# Side-chain swaps in a minibinder for a RimI-like acetylase

The starting design is a 90-residue minibinder that meets its target mainly through helices 1, 3 and 4. The target is a ribosomal protein S18 acetylase RimI-like enzyme from Actinoplanes, or possibly one domain of it. All structures and binding effects here are model predictions, and experiments might show otherwise.

Target sequence: MLRKGFRFTHGYDPSMIELHLENAASMWASRHPGATRGDGYFLTEHPAGARAILLDATASPEKVLALAPNRPLLIEDAFGILPGGTLRMPIMIRDPQHPPTLTPSGVRVTEATDPEELAVAEQVMVDGFPFPAYQPWSPGQALPPSLLRNPGWQFWLARIDSSPAAAAYTFDDGTTTGVYWLATMPEHRSRGAARAILSTAIAARPDRPFTLVATEAGRPLYESLGFTTATTTTWQTRPPVQQPQPPPHPAKAG

Starting binder: DDFDFDFDDDDDDFKEFAKFLMEFFSSNGDEDSKKAVTSFVAWLKKNKNFKNWIFSFGDGDPSEAFLGLITEFQEFKEEHPDFFPKRKRR

Predicted structure:
Amino acid sequence: MLRKGFRFTHGYDPSMIELHLENAASMWASRHPGATRGDGYFLTEHPAGARAILLDATASPEKVLALAPNRPLLIEDAFGILPGGTLRMPIMIRDPQHPPTLTPSGVRVTEATDPEELAVAEQVMVDGFPFPAYQPWSPGQALPPSLLRNPGWQFWLARIDSSPAAAAYTFDDGTTTGVYWLATMPEHRSRGAARAILSTAIAARPDRPFTLVATEAGRPLYESLGFTTATTTTWQTRPPVQQPQPPPHPAKAG
Amino acid sequence: DDFDFDFDDDDDDFKEFAKFLMEFFSSNGDEDSKKAVTSFVAWLKKNKNFKNWIFSFGDGDPSEAFLGLITEFQEFKEEHPDFFPKRKRR
Repeated sequence: MLRKGFRFTHGYDPSMIELHLENAASMWASRHPGATRGDGYFLTEHPAGARAILLDATASPEKVLALAPNRPLLIEDAFGILPGGTLRMPIMIRDPQHPPTLTPSGVRVTEATDPEELAVAEQVMVDGFPFPAYQPWSPGQALPPSLLRNPGWQFWLARIDSSPAAAAYTFDDGTTTGVYWLATMPEHRSRGAARAILSTAIAARPDRPFTLVATEAGRPLYESLGFTTATTTTWQTRPPVQQPQPPPHPAKAG
Repeated sequence: DDFDFDFDDDDDDFKEFAKFLMEFFSSNGDEDSKKAVTSFVAWLKKNKNFKNWIFSFGDGDPSEAFLGLITEFQEFKEEHPDFFPKRKRR
């Protein structure tokens, strides 16, 4: 249990960090029904490996590093308790009382609410993050249509001149809305599409704090929308501890 | 080693991306791991559109990007096992 009013958290409210961590854990749990929680951590499987999120500073570094020993393990550590991780990224939070911002003109944002609309948004997310792992892409490979049945999930698509330009998803966990996989097609960057998505998503949930993990390149956009940095979180991988089994290699087809 | 980086240039964005990948995949500094990551970076550049990968971290939560990188690295390991330390093989 995180202590409120923690006296040595100079300039940061620990509950703000927890808003992100619980939202991310809840989002991943809603994507993967086999997700579990242990003492101070969240763990889920993924086709690429396993994902752990430290939920508080009481987690045992040794136990966390031993998780999923046959898999690569991606770990998010917002408390700095694990050795070795050096990749740091800001957790940013937007206060719901911050004044709303205007959606840029010339950008149309819609919510994708059926499998065909979701597939368009998914393609933009996959193409805006053009990892070869998602190529050739098939609809539902990254974002299955079953997610549309969960009311916390919303999928956003921005269009410029009728062309898909940017997409993202948001997950509302009942207290906080997290922003994930906000991607802009290379040919449409710097045209306000990402801002339009964020402004629309924020307007759709005006009473929620919003959270995301940002890169330095994205930070000016998020700051202009009222996001502030709560802390940095450390990301690292742990390779398999046991020798990997010789599994069949999936062809990256859904 | 025969992997010459064909980074003919002063592309600071690519150099920063390569440094990021070294930090992300390096298992703390043995030379075989560093060589493997270096070869992976060259392989990514050869597949074109690597500049879009650099900008993929600009927007939102990086979890999908990181999971995608793990997938690409595993695929690279399967295609190029000679760059990785062998557990007890031949």

In binder helix 4, P62, F66 and L67 cover a largely hydrophobic target surface that includes L74, M89 and W235, while E64 forms a salt bridge with target R31. Helix 1 rests against target L87 and T237, and helix 3 lies along the target loops bearing F129, P130 and R189.

Every swap is in the binder, and each mutant is compared with the parent sequence, the best design up to that point.

## I70Y

I70Y is predicted to diminish binding. In the parent sequence, this helix 4 isoleucine sits against target A48 and T237, but the mutant cannot be placed reliably. Tyrosine may be too bulky here. I70 stays.

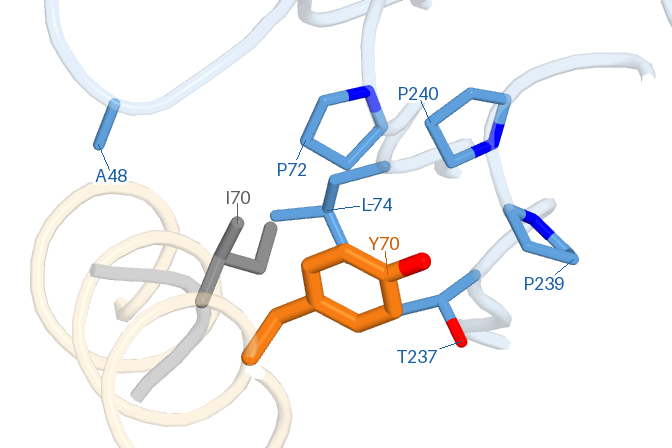
I70Y near target A48, P72 and T237, with the old side chain gray, the new one orange and target residues blue. These views use one predicted model apiece and draw its polar contacts as dashes; only those that persist from model to model count as bonds in the text.

## F25K and P62G

With F25K and P62G, predicted affinity falls. F25, in helix 1, has no consistent target partner, whereas P62 nestles against target M89, V213 and W235. The mutant has no dependable binding position. Glycine removes a nonpolar ring and loosens the backbone, a plausible cost, though the lysine could also contribute. Both swaps are dropped.

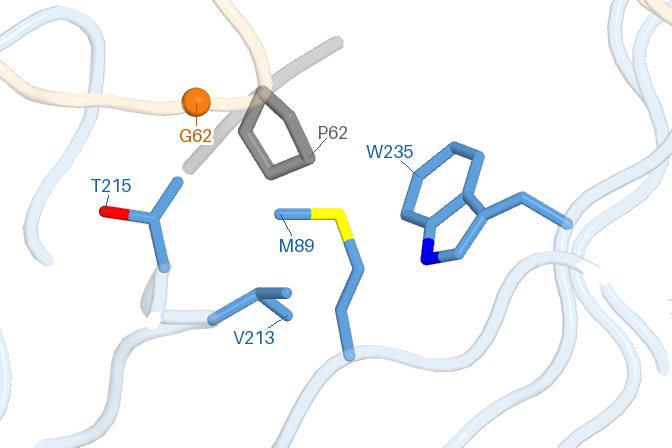
P62G overlaid on the parent's pose, beside target M89, V213 and W235.

## F24L and K51D

The mutant carrying F24L and K51D comes out ahead in the prediction. In helix 1, F24 touches target L74 and T237. Leucine gives up L74 but reaches L87 and Q236, and keeps T237, adding a backbone hydrogen bond to it. Position 51, in helix 3, has no lasting contact before or after. Elsewhere, binder E23 meets target L87, and binder S56 hydrogen-bonds to the backbone of target G128.

A better-seated helix 1 is the likelier explanation, although the swaps are not tested separately. Both enter the parent sequence.

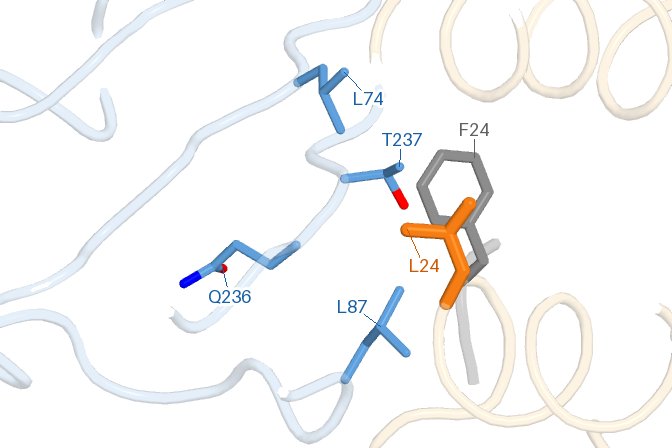
F24L among target L74, L87, Q236 and T237.

## W53F

W53F leaves predicted affinity essentially unchanged. The helix 3 tryptophan leans on target P130, and phenylalanine touches both P130 and F129, while binder S56 loses target A183. A smaller ring seems adequate here, but W53 stays.

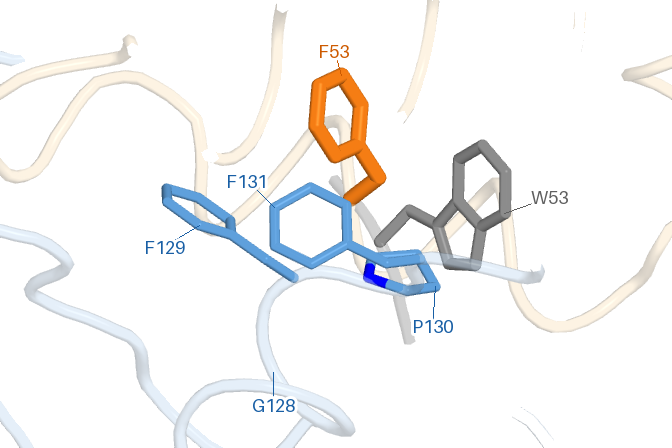
W53F beside target F129 and P130.

## N52R

The modelled interaction gets stronger with N52R. The helix 3 asparagine rests on target P186, whereas arginine only grazes D127, G128, P130, P186 and R189. Binder S56 again loses target A183. These faint contacts do not explain the gain, though a long, positive side chain might benefit from the nearby acidic D127. R52 is carried forward.

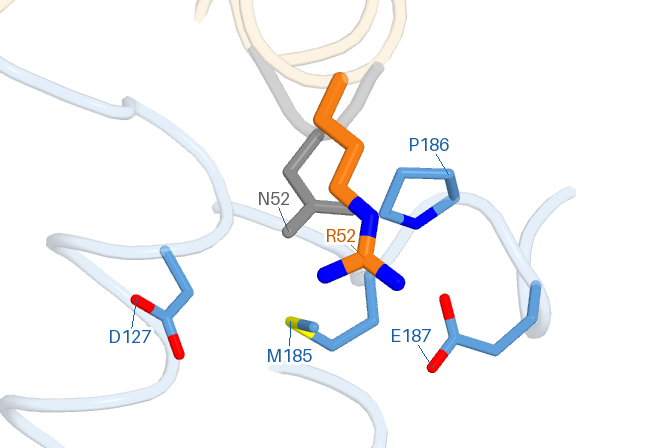
N52R near target D127, P186 and E187.

## F20M and F55D

Together, F20M and F55D are predicted to boost binding. In helix 1, methionine keeps phenylalanine's contact with target L87. In helix 3, F55 lies against target R189 and makes a backbone hydrogen bond to it; aspartate stays against R189 but forms a salt bridge instead. Charge pairing is an attractive explanation, though M20 may share the credit. Both are kept.

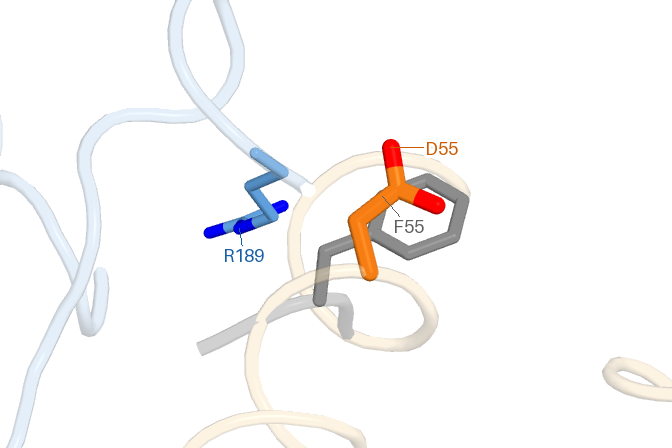
F55D next to target R189.

## I70Y

On the updated parent sequence, I70Y comes out behind in the prediction. Isoleucine now touches target P72 and T237, and tyrosine does the same, while binder Q74 loses target P72. The larger ring finds no new partner and may push the neighbouring part of helix 4 away. I70 is retained.

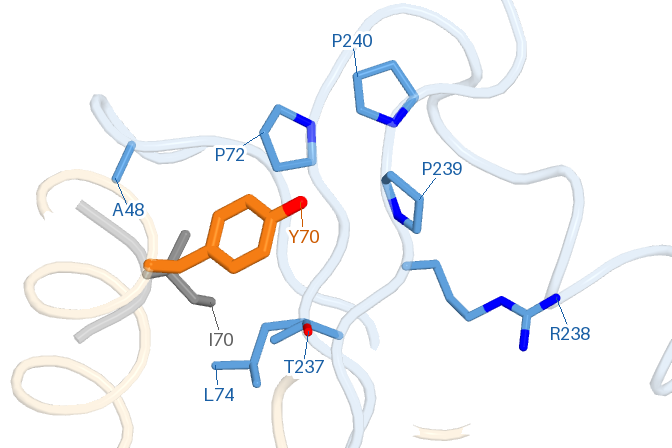
I70Y near target P72 and T237.

## L24Y

Predicted affinity decreases sharply with L24Y. Leucine fits among target L87, W235, Q236 and T237, with its backbone hydrogen-bonded to that of T237. The mutant yields no trustworthy binding arrangement. Since phenylalanine occupies this position in the starting design, a ring can be accommodated, but tyrosine's extra length and polar hydroxyl may disrupt the close fit. L24 remains.

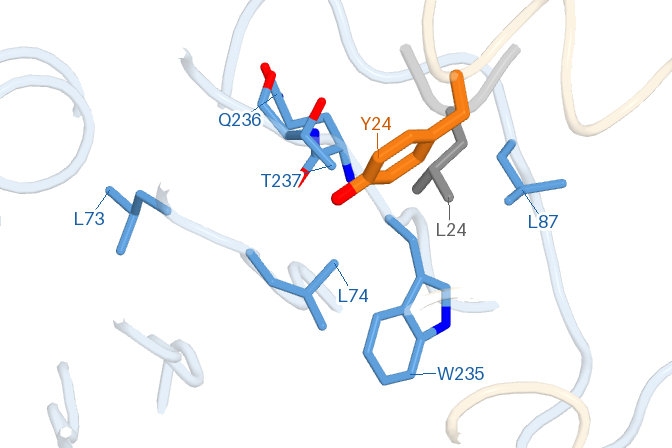
L24Y overlaid on the parent's pose, among target L87, W235, Q236 and T237.

## P62I and K88R

P62I with K88R makes no clear difference to predicted binding. Isoleucine preserves proline's contacts with target M89 and V213 and reaches W235. In a binder loop, K88 just brushes target Q242, and arginine finds no regular partner. Binder F57 gains target T215, while binder E23 loses a backbone hydrogen bond to target T86.

Set beside the glycine mutant, this suggests that nonpolar bulk matters more at position 62 than proline itself. Neither swap is adopted.

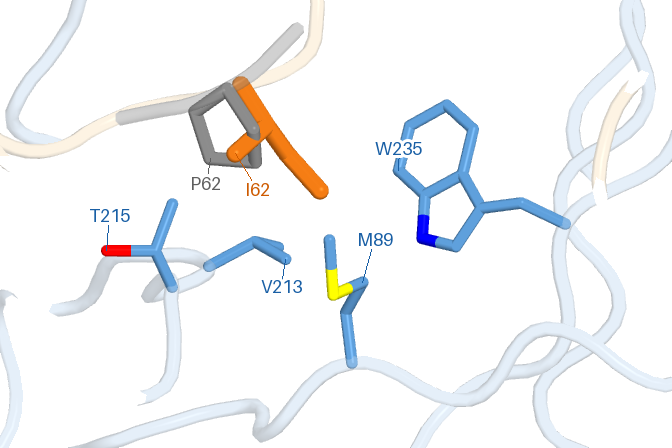
P62I against target M89, V213 and W235.

## D61R and G68Q

D61R and G68Q make the modelled interaction much weaker. D61, in the loop before helix 4, lies against target Y180, and G68, within the helix, skims target F131 and P132. The mutant cannot be positioned with confidence. One swap reverses a charge and both add bulk close to the target, so either could be responsible. Both are discarded.

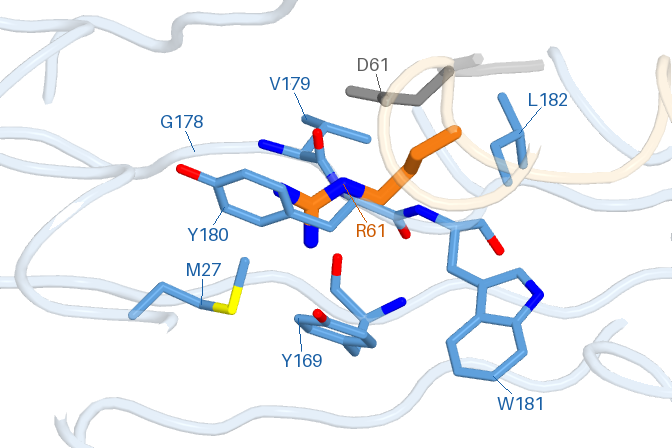
D61R overlaid on the parent's pose, near target Y180, W181 and L182.

## D59S

Predicted affinity holds roughly steady with D59S. This loop aspartate makes only glancing contact with target L182, T184, A194 and Y222, and serine is similarly loose against F129, L182, A183 and T184. Binder E23 loses its backbone hydrogen bond to target T86. The charge at position 59 appears dispensable, but the parent sequence stands.

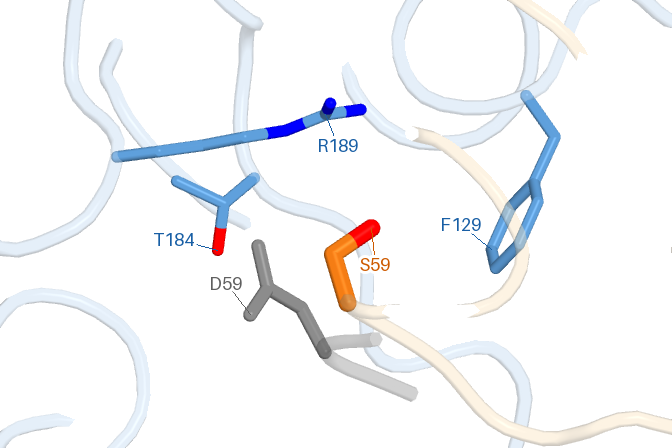
D59S near target F129, T184 and R189.

## W53M and F66L

The W53M and F66L mutant comes out about level in the prediction. Methionine keeps target P130 and adds F129, as phenylalanine does at position 53. In helix 4, leucine retains target L74 and W235 but lacks F66's contacts with L87 and M89. Binder D59 gains a hydrogen bond to the backbone of target T184. Both sites seem to accept smaller hydrophobic residues, although gains and losses could be cancelling. Neither swap is kept.

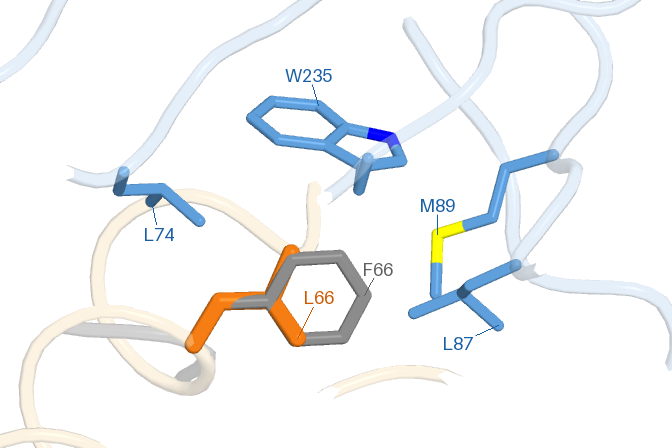
F66L among target L74, L87, M89 and W235.

## A65Y and L67F

Predicted affinity rises with A65Y and L67F, both in helix 4. Tyrosine, like alanine, touches target F129, but offers it a broad aromatic surface. L67 contacts target W28, H46, A48 and L74; phenylalanine lets go of W28, keeps the rest and extends over G49, A50 and R51.

The small target residues there plausibly leave room for a flat ring, though neither swap is isolated. Binder E23 loses its backbone hydrogen bond to target T86, and binder D55 no longer lies as closely against target R189. Both swaps join the parent sequence.

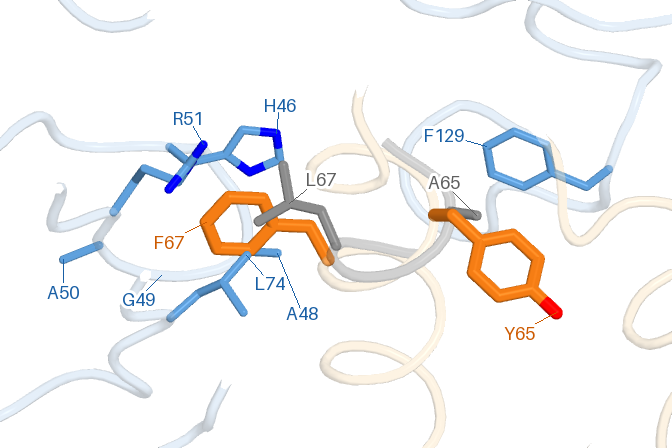
L67F and A65Y with target H46, A48, G49, A50, R51, L74 and F129.

## E23L and F57Q

The modelled interaction barely changes with E23L and F57Q. In helix 1, E23 touches target T86 and L87, and leucine keeps only L87. In the loop after helix 3, glutamine trades F57's nonpolar contact with target T215 for a backbone hydrogen bond, while binder S63 gains target W235. These exchanges may simply balance, and neither swap is carried forward.

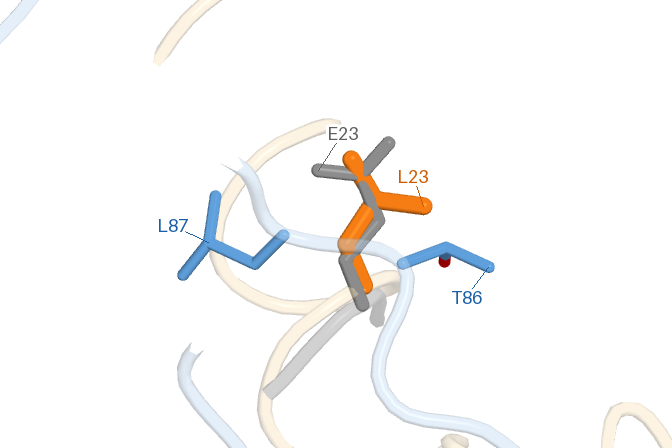
E23L beside target T86 and L87.

## Y65L and I70Y

Combining Y65L with I70Y is predicted to diminish binding greatly. Leucine still touches target F129, and Y70 keeps target P72 and T237 but loses isoleucine's contact with L74.

The binder also shifts. Its L24 loses target W235 and the backbone pairing with T237, its F25 leaves T237, and its D61 approaches the like-charged target E76. New contacts from binder E23 to target T86 and binder D59 to target L182 apparently do not compensate. Y70 is suspect given its other results, but losing the ring at 65 may add to the damage. Both swaps are rejected.

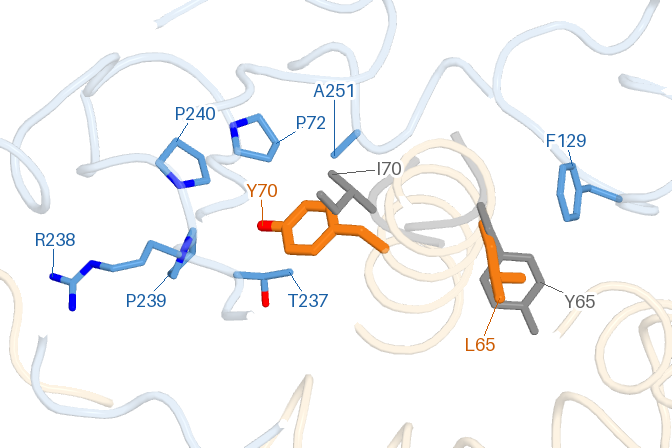
I70Y and Y65L with target P72, F129 and T237.

## What the target wants from a binder

The best design overall carries F20M, F24L, K51D, N52R, F55D, A65Y and L67F. It comes out far ahead of the start in the prediction, with a confidently modelled interface.

Its sequence: DDFDFDFDDDDDDFKEFAKMLMELFSSNGDEDSKKAVTSFVAWLKKNKNFDRWIDSFGDGDPSEYFFGLITEFQEFKEEHPDFFPKRKRR

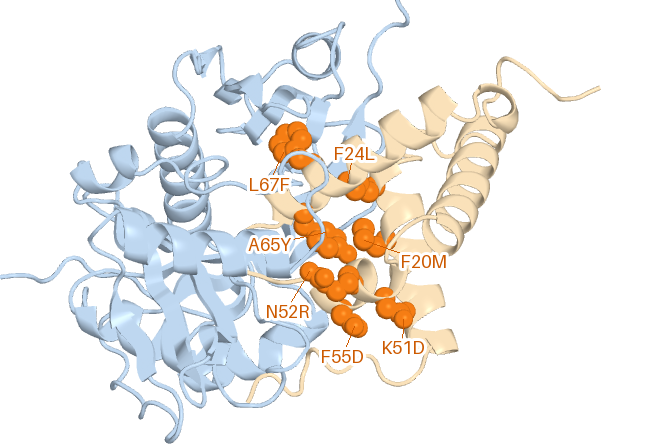
The whole final complex, with the target pale blue, the binder pale orange and side chains that differ from the start as orange spheres.

The predictions favor a hydrophobic core built around binder helix 4: proline or isoleucine at 62 against target M89, V213 and W235, phenylalanine or perhaps leucine at 66, and isoleucine at 70. Aromatic residues at 65 and 67, facing target F129 and the stretch from H46 to R51, are favored as a pair. In helix 1, leucine at 24 is preferred, with backbone hydrogen bonding to target T237.

Polar contacts surround this core. In the best design, binder R52 hydrogen-bonds to the backbone of target D127, and binder D55 makes a backbone hydrogen bond to target R189, though their salt bridge is no longer seen. Binder S63 and E64, neither of them varied, engage target R51 and R31 respectively. Position 53 accepts several hydrophobic side chains, and 23, 57 and 59 appear tolerant.

The predictions argue most clearly against tyrosine at 24 or 70. They also disfavor P62G with F25K, and D61R with G68Q, although the responsible swap in each pair remains uncertain.